# Nanobody replacements against a bacterial dehydrogenase

The target is a bacterial NAD(P)-dependent dehydrogenase of the short-subunit alcohol dehydrogenase family.

Target sequence: MDVLINSAGIAALAPAEELSLDAWNRTMAVNLSGTFFMSQAVGRHMLAAGRGKIINLASQAASVGLVEHAAYCASKAGVVGLTKVLATEWAGRGVTANCISPTVVLTDLGRKAWAGEKGEAAKREIPVGRFALPREVAGAALFLASGASDMINGADLVVDGGYTIR

Starting nanobody, numbered sequentially along the chain: QVQLQESGGGLVQPGGSLRLSCAASGRFSDIIQSSWFRQAPGKEREFVAVASWVGTSTFYADSVQGRFTVSRDDAKNTVYLQMNSLKPEDTAVYYCAILVLGESGKVEEYWGQGTQVTVSA

Computed backbone of the complex, before any changes:
Amino acid sequence: MDVLINSAGIAALAPAEELSLDAWNRTMAVNLSGTFFMSQAVGRHMLAAGRGKIINLASQAASVGLVEHAAYCASKAGVVGLTKVLATEWAGRGVTANCISPTVVLTDLGRKAWAGEKGEAAKREIPVGRFALPREVAGAALFLASGASDMINGADLVVDGGYTIR
Amino acid sequence: QVQLQESGGGLVQPGGSLRLSCAASGRFSDIIQSSWFRQAPGKEREFVAVASWVGTSTFYADSVQGRFTVSRDDAKNTVYLQMNSLKPEDTAVYYCAILVLGESGKVEEYWGQGTQVTVSA
């Protein structure tokens, strides 16, 4: 099974009124355009082969407003949108496209960025009460890469402990 | 005004190795994605490999999976295609393409001129 996982993501944090044009453009170019052009390049191959699965990492930011994340939220919402277009256009040729939208994931960088009271406060906003582990996101990706998900197309698989349902 | 200089091609025996280089020069902020394509005589250009340099995503065509590897030297603004276990079927002109973040903040695409790789039986 040909599988593409797109995980590009940068964030330029600033109050919305202070976010520079350059920071906006860079965030959109990396997160949104980068995801699309990677999907396009690999998708041409998958379509020729008549099989493939594309899994795009979006974010809780695609569905909720996060303070100082204007460009990041916009870019990740755009990833969800473009994934629906790919799913619609390509499914008849054996290629599906889906998103995963995690909350904070406890990578080495995530542990450092969310240490202390800031992280504890964030955990209290998550119904499950904790951040996601990398293996939990990887598990979702494995499922979406498998034949068990063949009827899942254009979906956004939320891995956020219930954060975005409230 | 970004220019790509490709190098590293040549003649090699089956089973041999080559490393193609694609060096970017000019005015730009960053390389965000690089791709490699190839075109054999009388055939259409085909996809070989792609890497995102702002994530960890790479993808290889089935015909080269496990034999070719894309890498990058940030200090030199150069991307590489390491080609191992070469076969006569790999004979082609190889092209690099990059997506850059221009100084204006827009994504721009640039193509190299192509470099010949010949794997003779």
């Amino acid at each position: 099974m040909d599988v593409l996982i797109n995980s590009a993501g940068i964030a330029a944090l600033a109050p919305a009124e202070e976010l520079s044009l350059d920071a906006w453009n860079r965030t959109m170019a990396v997160n949104l355009s980068g995801t699309f052009f990677m999907s396009q390049a690999v998708g041409r191959h998958m379509l020729a082969a008549g099989r493939g699965k594309i899994i795009n990492l979006a974010s809780q930011a695609a569905s909720v407003g996060l303070v100082e994340h204007a460009a990041y939220c916009a870019s990740k919402a755009g990833v969800v949108g473009l994934t629906k277009v790919l799913a619609t256009e390509w499914a008849g040729r054996g290629v599906t496209a889906n998103c995963i939208s995690p909350t904070v994931v406890l990578t080495d960088l995530g542990r450092k960025a969310w240490a202390g009271e800031k992280g504890e406060a964030a955990k209290r906003e998550i119904p499950v009460g904790r951040f996601a582990l990398p293996r939990e996101v990887a598990g979702a990706a494995l499922f979406l890469a498998s034949g068990a998900s063949d009827m899942i197309n254009g979906a956004d698989l939320v891995v956020d402990g219930g954060y975005t349902i409230r | 005004q970004v220019q790509l200089q490709e190098s590293g091609g040549g003649l090699v025996q089956p089973g041999g190795s080559l490393r193609l280089s694609c060096a970017a020069s000019g005015r730009f902020s960053d390389i965000i994605q690089s791709s490699w394509f190839r075109q054999a005589p009388g055939k259409e250009r085909e996809f070989v490999a792609v890497a995102s340099w702002v994530g960890t995503s790479t993808f290889y065509a089935d015909s080269v999976q496990g034999r070719f590897t894309v890498s990058r030297d940030d200090a030199k603004n150069t991307v590489y295609l390491q080609m191992n276990s070469l076969k006569p079927e790999d004979t082609a002109v190889y092209y690099c393409a990059i997506l850059v973040l221009g100084e204006s903040g827009k994504v721009e695409e640039y193509w190299g001129q192509g470099t010949q790789v010949t794997v003779s039986a």

Every structure and binding effect here is a computed prediction, not a measurement.

## Round 1

Problem: Would you expect V107H, in CDR3, to help this binder engage the target?

Solution: No, it should hinder engagement. Neither the valine nor the histidine version settles into a reliable pose, so contacts cannot explain the difference. The starting design remains the reference.

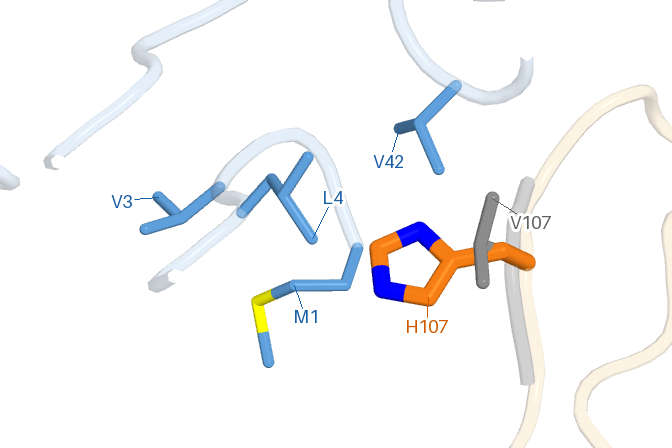
V107H near target Met1, Val3, Leu4 and Val42, with the old binder overlaid on the new pose (old side chain gray, new orange, target residues blue). In every panel, a dashed line is a polar contact in that particular model; the text follows the consensus of the predictions, so the two can differ.

## Round 2

Problem: Assess whether S52G, in CDR2, damages binding to the target.

Solution: It doesn't; predicted binding improves greatly. A defined pose appears, with Gly52 just brushing target Met38. So faint a contact suggests an indirect benefit, perhaps from glycine's backbone freedom. This design becomes the reference.

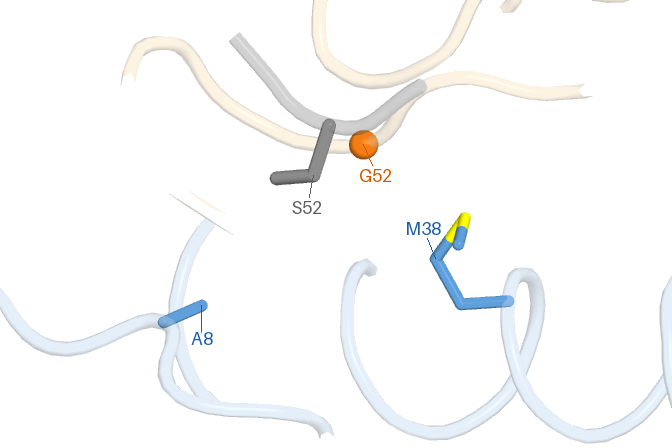
S52G beside target Ala8 and Met38.

## Round 3

Problem: Does G105E, in CDR3, strengthen the binder's hold on the target?

Solution: No, predicted binding gets much weaker. Gly105 grazes target Asn25, whereas glutamate leaves the binder without a dependable pose. The loop may need glycine's flexibility or small size.

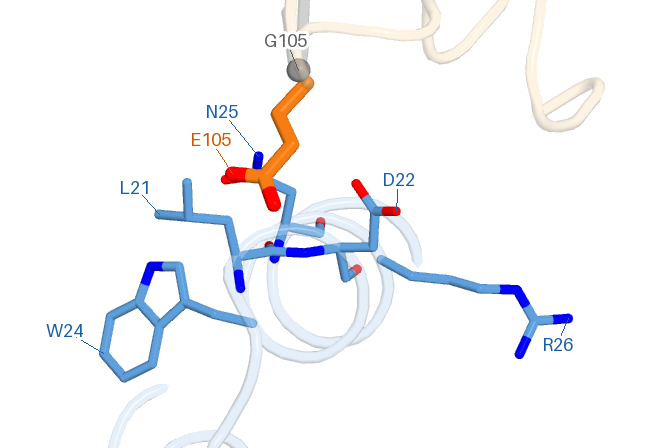
G105E overlaid on the earlier pose, near target Asp22, Asn25 and Arg26.

## Round 4

Problem: What would you expect L101I, in CDR3, to do to binding strength, if anything?

Solution: Probably weaken it greatly. Both isomers rest against target Arg26 and Ala29, but binder Ile32 loses its packing with Ala29. Branching nearer the backbone may shift the neighboring loops.

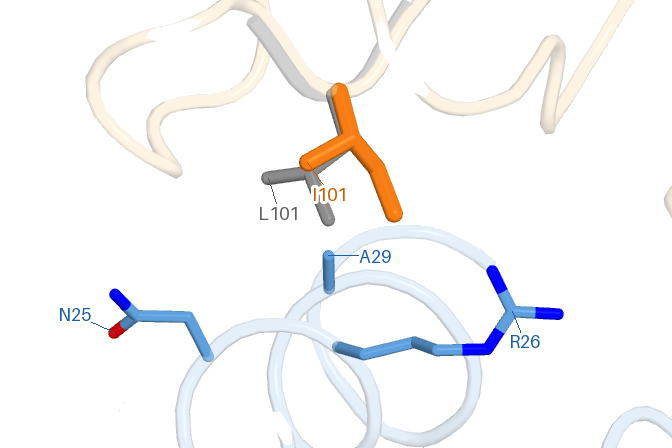
L101I beside target Asn25, Arg26 and Ala29.

## Round 5

Problem: Would you expect F59Y, in CDR2, to help engagement?

Solution: No, it should hinder it severely. Phe59 lies against target Val42, His45 and Met46; tyrosine keeps only Val42. Binder Gln33 also stops packing with target Met38, and binder Asp62 loses its salt bridge to target Arg51. The added hydroxyl seems ill suited to this largely nonpolar patch.

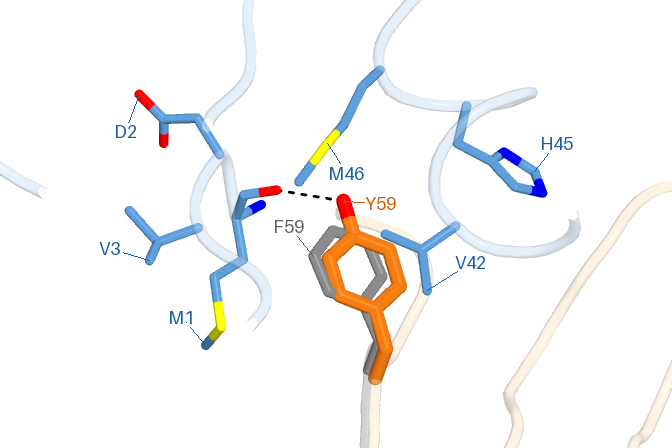
F59Y beside target Val3, Val42, His45 and Met46.

## Round 6

Problem: Assess whether S57I/L99Y, in CDR2 and CDR3, damages binding.

Solution: It does; predicted binding suffers badly, and the pose changes. Binder Ser57 hydrogen-bonds to the backbone of target Ile5, while isoleucine instead meets target Val105 and Val137. Binder Leu99 lies against target Phe37, while tyrosine contacts target Gly34 and Met38, hydrogen-bonding to the Gly34 backbone. Either replacement could be responsible.

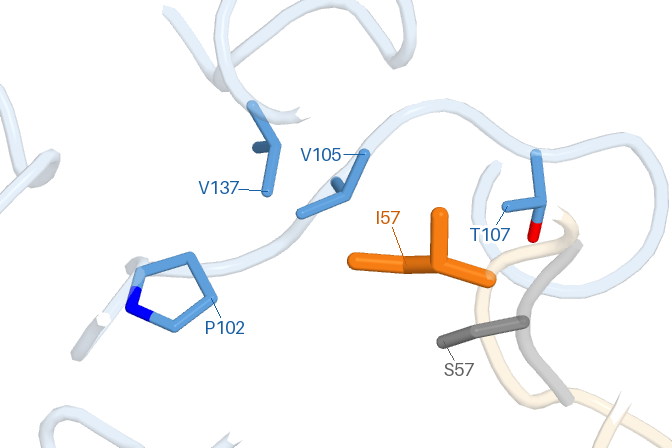
S57I near target Val105 and Val137, with the old binder overlaid on the new pose.

## Round 7

Problem: Does S57F, in CDR2, strengthen the binder's hold?

Solution: No, predicted binding falls sharply, and no reliable pose remains. Phenylalanine has no hydroxyl to reproduce serine's hydrogen bond with the target's Ile5 backbone, and its ring may not fit.

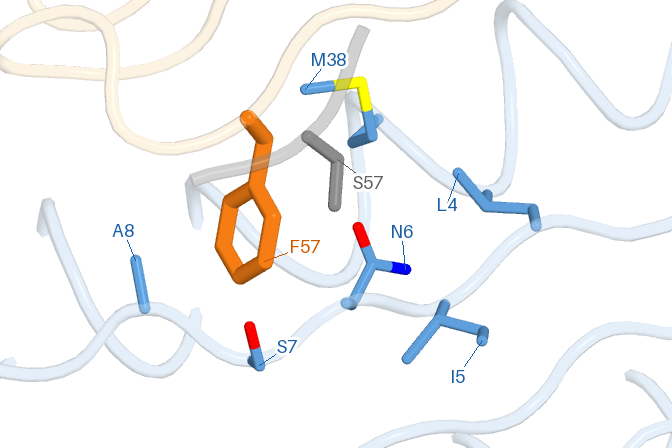
S57F near target Ile5, Ser7 and Met38.

## Round 8

Problem: Kindly say what you would expect V50W/S57M, both in CDR2, to do to binding.

Solution: Probably weaken it greatly. In the reference, binder Val50 nestles against target Met38 and Ser57 bonds to target Ile5. With both enlarged, the pose becomes uncertain. Crowding is plausible, though the two effects cannot be separated.

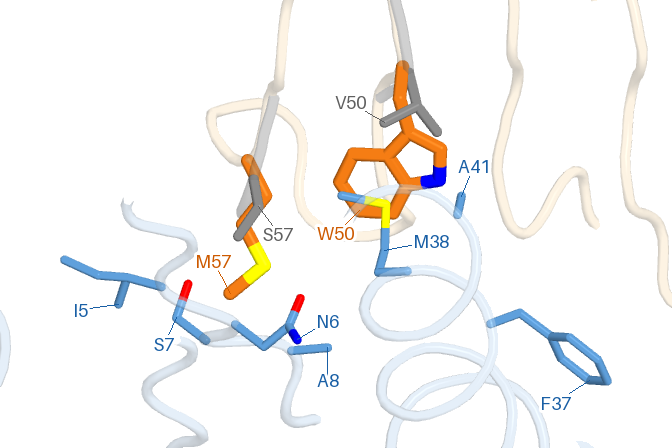
V50W/S57M overlaid on the earlier pose, near target Ile5, Phe37 and Met38.

## Round 9

Problem: Would you expect Q33I, in CDR1, to help engagement?

Solution: Yes, it should help. Glutamine contacts target Phe37 and Met38 and hydrogen-bonds to the Met38 backbone. Isoleucine gives up that bond, keeps both packing partners and adds target Gly34, while binder Asp30 gains packing with target Arg26. A nonpolar side chain apparently suits this greasy helix face. The reference now carries S52G/Q33I.

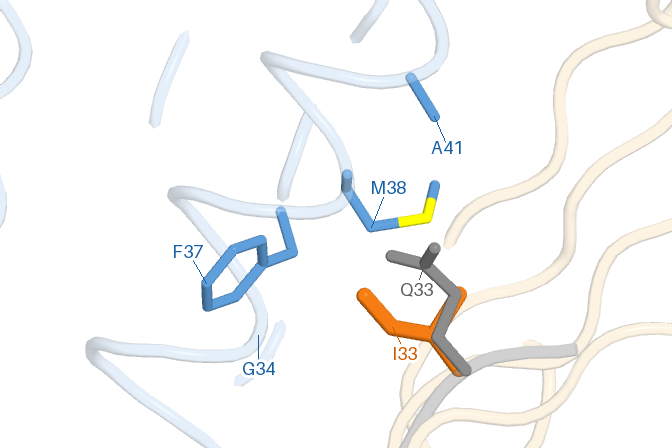
Q33I beside target Gly34, Phe37 and Met38.

## Round 10

Problem: Assess whether D30N/T56L, in CDR1 and CDR2, damages binding.

Solution: It does; predicted binding suffers heavily. Binder Asp30 packs and forms a salt bridge with target Arg26, which neutral asparagine hardly reaches. Binder Thr56 skims target Ser7 and Ala8, while leucine finds no lasting partner. Binder Ile32 also loses target Val30, and binder Trp53 loses target Ile10 and Arg26. The missing charge may matter, but it is not tested alone.

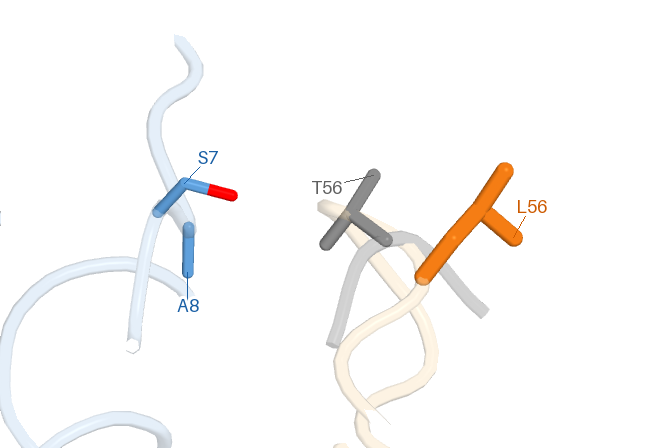
T56L near target Ser7 and Ala8.

## Round 11

Problem: Does L101I, in CDR3, strengthen the hold now that the binder carries Ile33?

Solution: No, predicted binding gets weaker. Isoleucine again keeps leucine's contacts with target Arg26 and Ala29, but packing is lost between binder Asp30 and target Arg26, and between binder Ile32 and target Val30. As before, the cost seems to fall on CDR1.

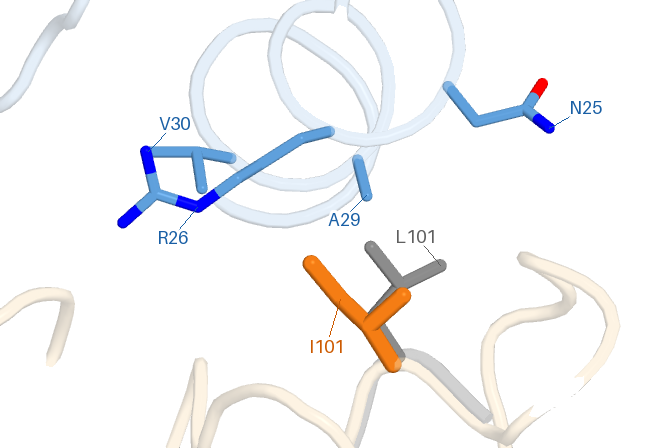
L101I beside target Arg26, Ala29 and Val30.

## Round 12

Problem: What would you expect G52L, in CDR2, to do to binding?

Solution: Probably weaken it. Where glycine only brushes target Met38, leucine presses against it and target Gly34, and binder Val54 gains target Val30. However, binder Ile32, Phe47 and Trp53 lose target Val30, His45 and Ile10, respectively. Filling this space may unseat the surrounding interface.

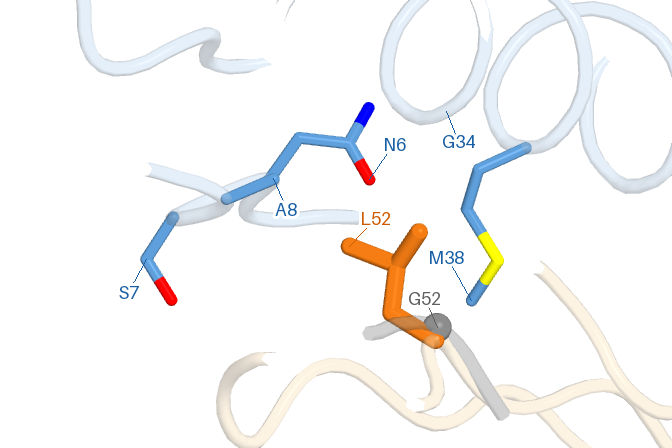
G52L beside target Gly34 and Met38.

## Round 13

Problem: Would you expect G105Y, in CDR3, to help engagement?

Solution: No, it should hinder it. Tyrosine expands glycine's light touch on target Asn25 into packing with Leu21, Asp22 and Asn25, while binder Trp53 loses target Arg26. The contacts do not clearly explain the decline, though a need for glycine's flexibility would also fit round 3.

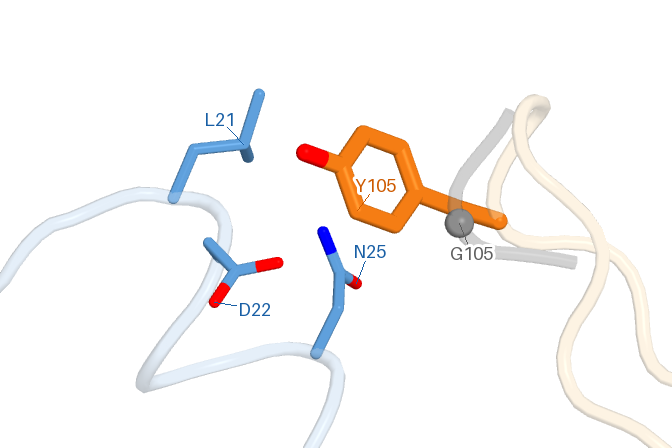
G105Y beside target Leu21, Asp22 and Asn25.

## Round 14

Problem: Assess whether D30Y, in CDR1, damages binding.

Solution: It does; predicted binding drops steeply. Tyrosine still leans on target Arg26 but cannot form aspartate's salt bridge. Binder Thr56 gains target Ala8, and binder Leu101 trades target Arg26 for Asn25, while binder Ile32 and Val107 lose target Val30 and Ala29, respectively. Together with round 10, this suggests that the negative charge matters.

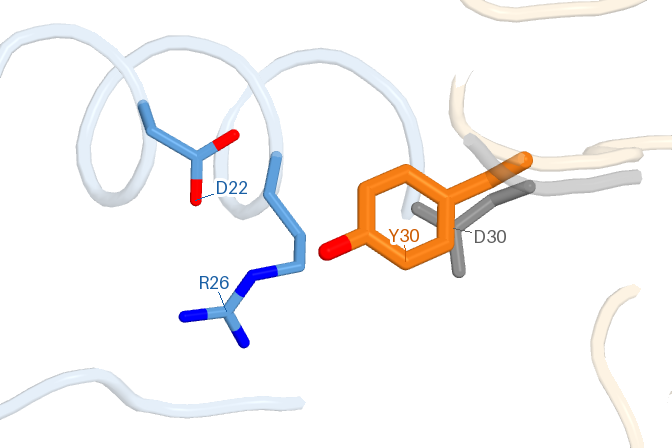
D30Y near target Asp22 and Arg26.

## Round 15

Problem: Does I32Y, in CDR1, strengthen the binder's hold?

Solution: No, predicted binding gets far weaker. Isoleucine fits against target Ala29 and Val30; tyrosine leaves Val30 and spreads across Ala29, Ser33, Gly34 and Phe37. Binder Trp53, Asp62 and Val107 find new contacts, but Trp53 loses target Ile10, and binder Asp30 and Leu101 stop packing with target Arg26. The ring probably shifts the binder's seating.

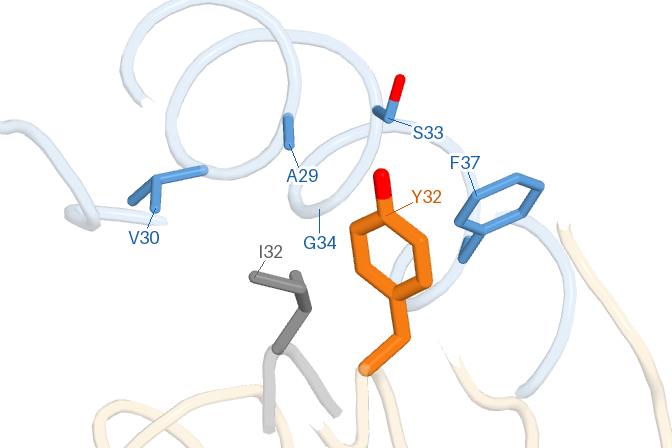
I32Y beside target Ala29, Val30, Ser33 and Phe37.

## Round 16

Problem: Kindly say what you would expect I33M/S34A, both in CDR1, to do to binding.

Solution: Probably strengthen it. Methionine keeps isoleucine's packing with target Phe37 and Met38 but not Gly34, and binder Trp53 loses target Arg26. Neither serine nor alanine at binder position 34 steadily touches the target. These contacts do not explain the gain, and neither replacement can be credited alone. The reference now carries S52G/Q33M/S34A.

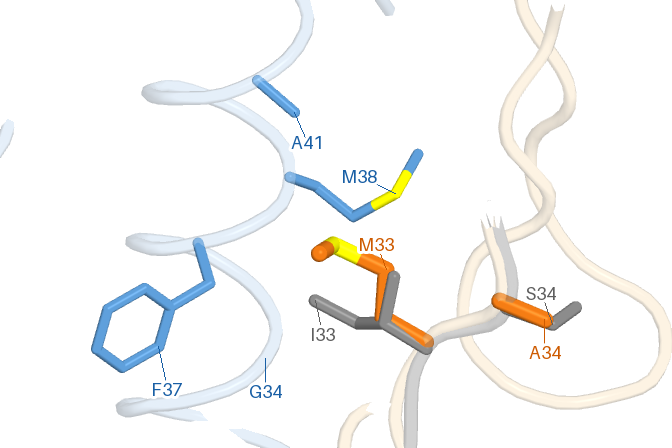
I33M/S34A near target Gly34, Phe37 and Met38.

## Round 17

Problem: Would you expect T56I/S57T, both in CDR2, to help engagement?

Solution: No, it should hinder it greatly. Binder Thr57 preserves serine's hydrogen bond to target Ile5 and adds packing with target Met38. Binder Ile56 skims only target Ser7, where threonine also reaches Ala8. Binder Leu101 gains target Asn25, but binder Trp53 loses target Ala8 and Ile10, and binder Ile32 loses target Val30. The added bulk may displace the loop even with the hydrogen bond intact.

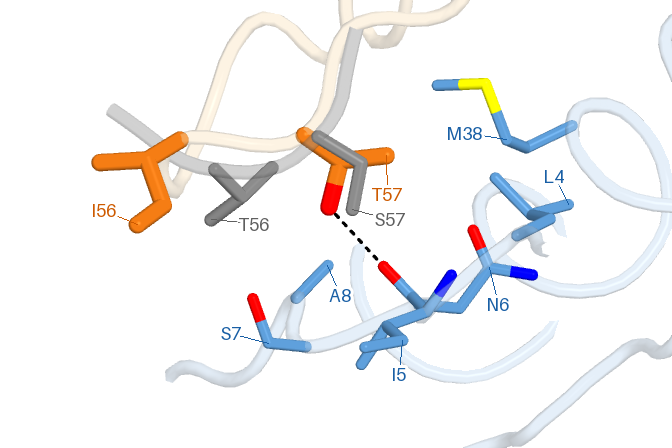
T56I/S57T near target Ile5, Ser7, Ala8 and Met38.

## Round 18

Problem: Assess whether I32T, in CDR1, damages binding.

Solution: It does; predicted binding suffers severely. Isoleucine's fit against target Ala29 and Val30 gives way to an uncertain pose. With threonine smaller and polar, and tyrosine bulkier, this site appears to want a medium-sized aliphatic side chain.

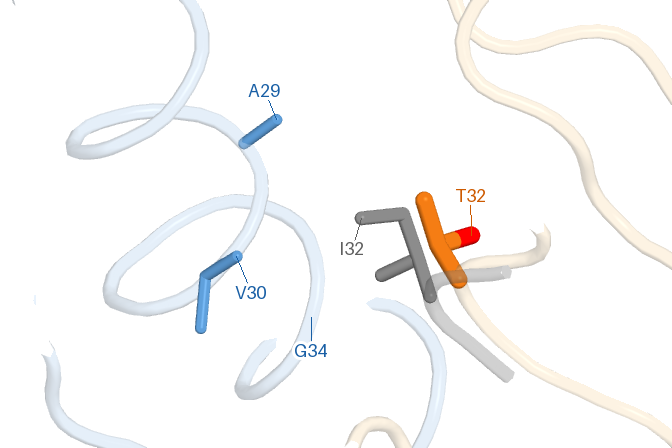
I32T near target Ala29, Val30 and Gly34.

## What this target wants from a binder

The best design is the round 16 reference, Q33M/S34A/S52G, with a confidently modelled interface and far better predicted binding than the start.

Final sequence: QVQLQESGGGLVQPGGSLRLSCAASGRFSDIIMASWFRQAPGKEREFVAVAGWVGTSTFYADSVQGRFTVSRDDAKNTVYLQMNSLKPEDTAVYYCAILVLGESGKVEEYWGQGTQVTVSA

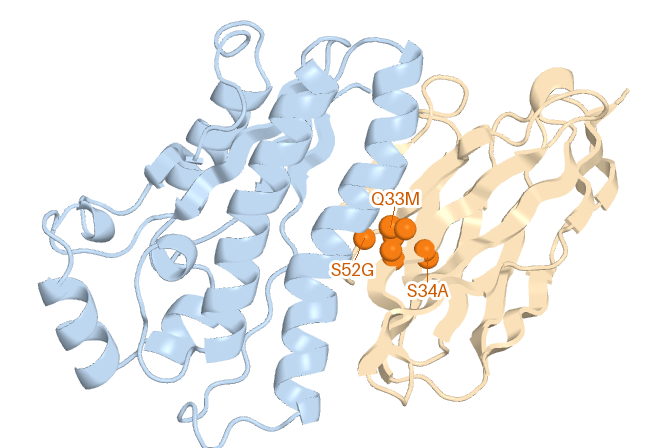
The final complex, with the target pale blue, the binder pale orange and side chains changed from the start as orange spheres.

The predictions favor nonpolar coverage of the target's helical surface. Binder Ile32 and Leu101 supply aliphatic packing around target Ala29, joined by Val107. Binder Met33, Val50 and Leu99 cover the patch formed by target Phe37 and Met38. Among the binder's aromatics, Trp53 meets target Ala8, Ile10 and Val30, Phe47 meets His45, and Phe59 spans Val3, Leu4, Val42, His45 and Met46.

The favored design also has polar anchors: binder Asp30 and framework Asp62 form salt bridges with target Arg26 and Arg51, respectively, and the small Ser57 hydrogen-bonds to the target's Ile5 backbone. Glycine is preferred at binder positions 52 and 105.

In the binder, the predictions argue against removing the charge at 30, putting a ring or polar group at 32, enlarging the 56–57 stretch, adding a hydroxyl at 59 or moving the branch point at 101. Extra local contacts are no guarantee of better predicted binding, especially when Ile32 or Trp53 loses its packing in exchange.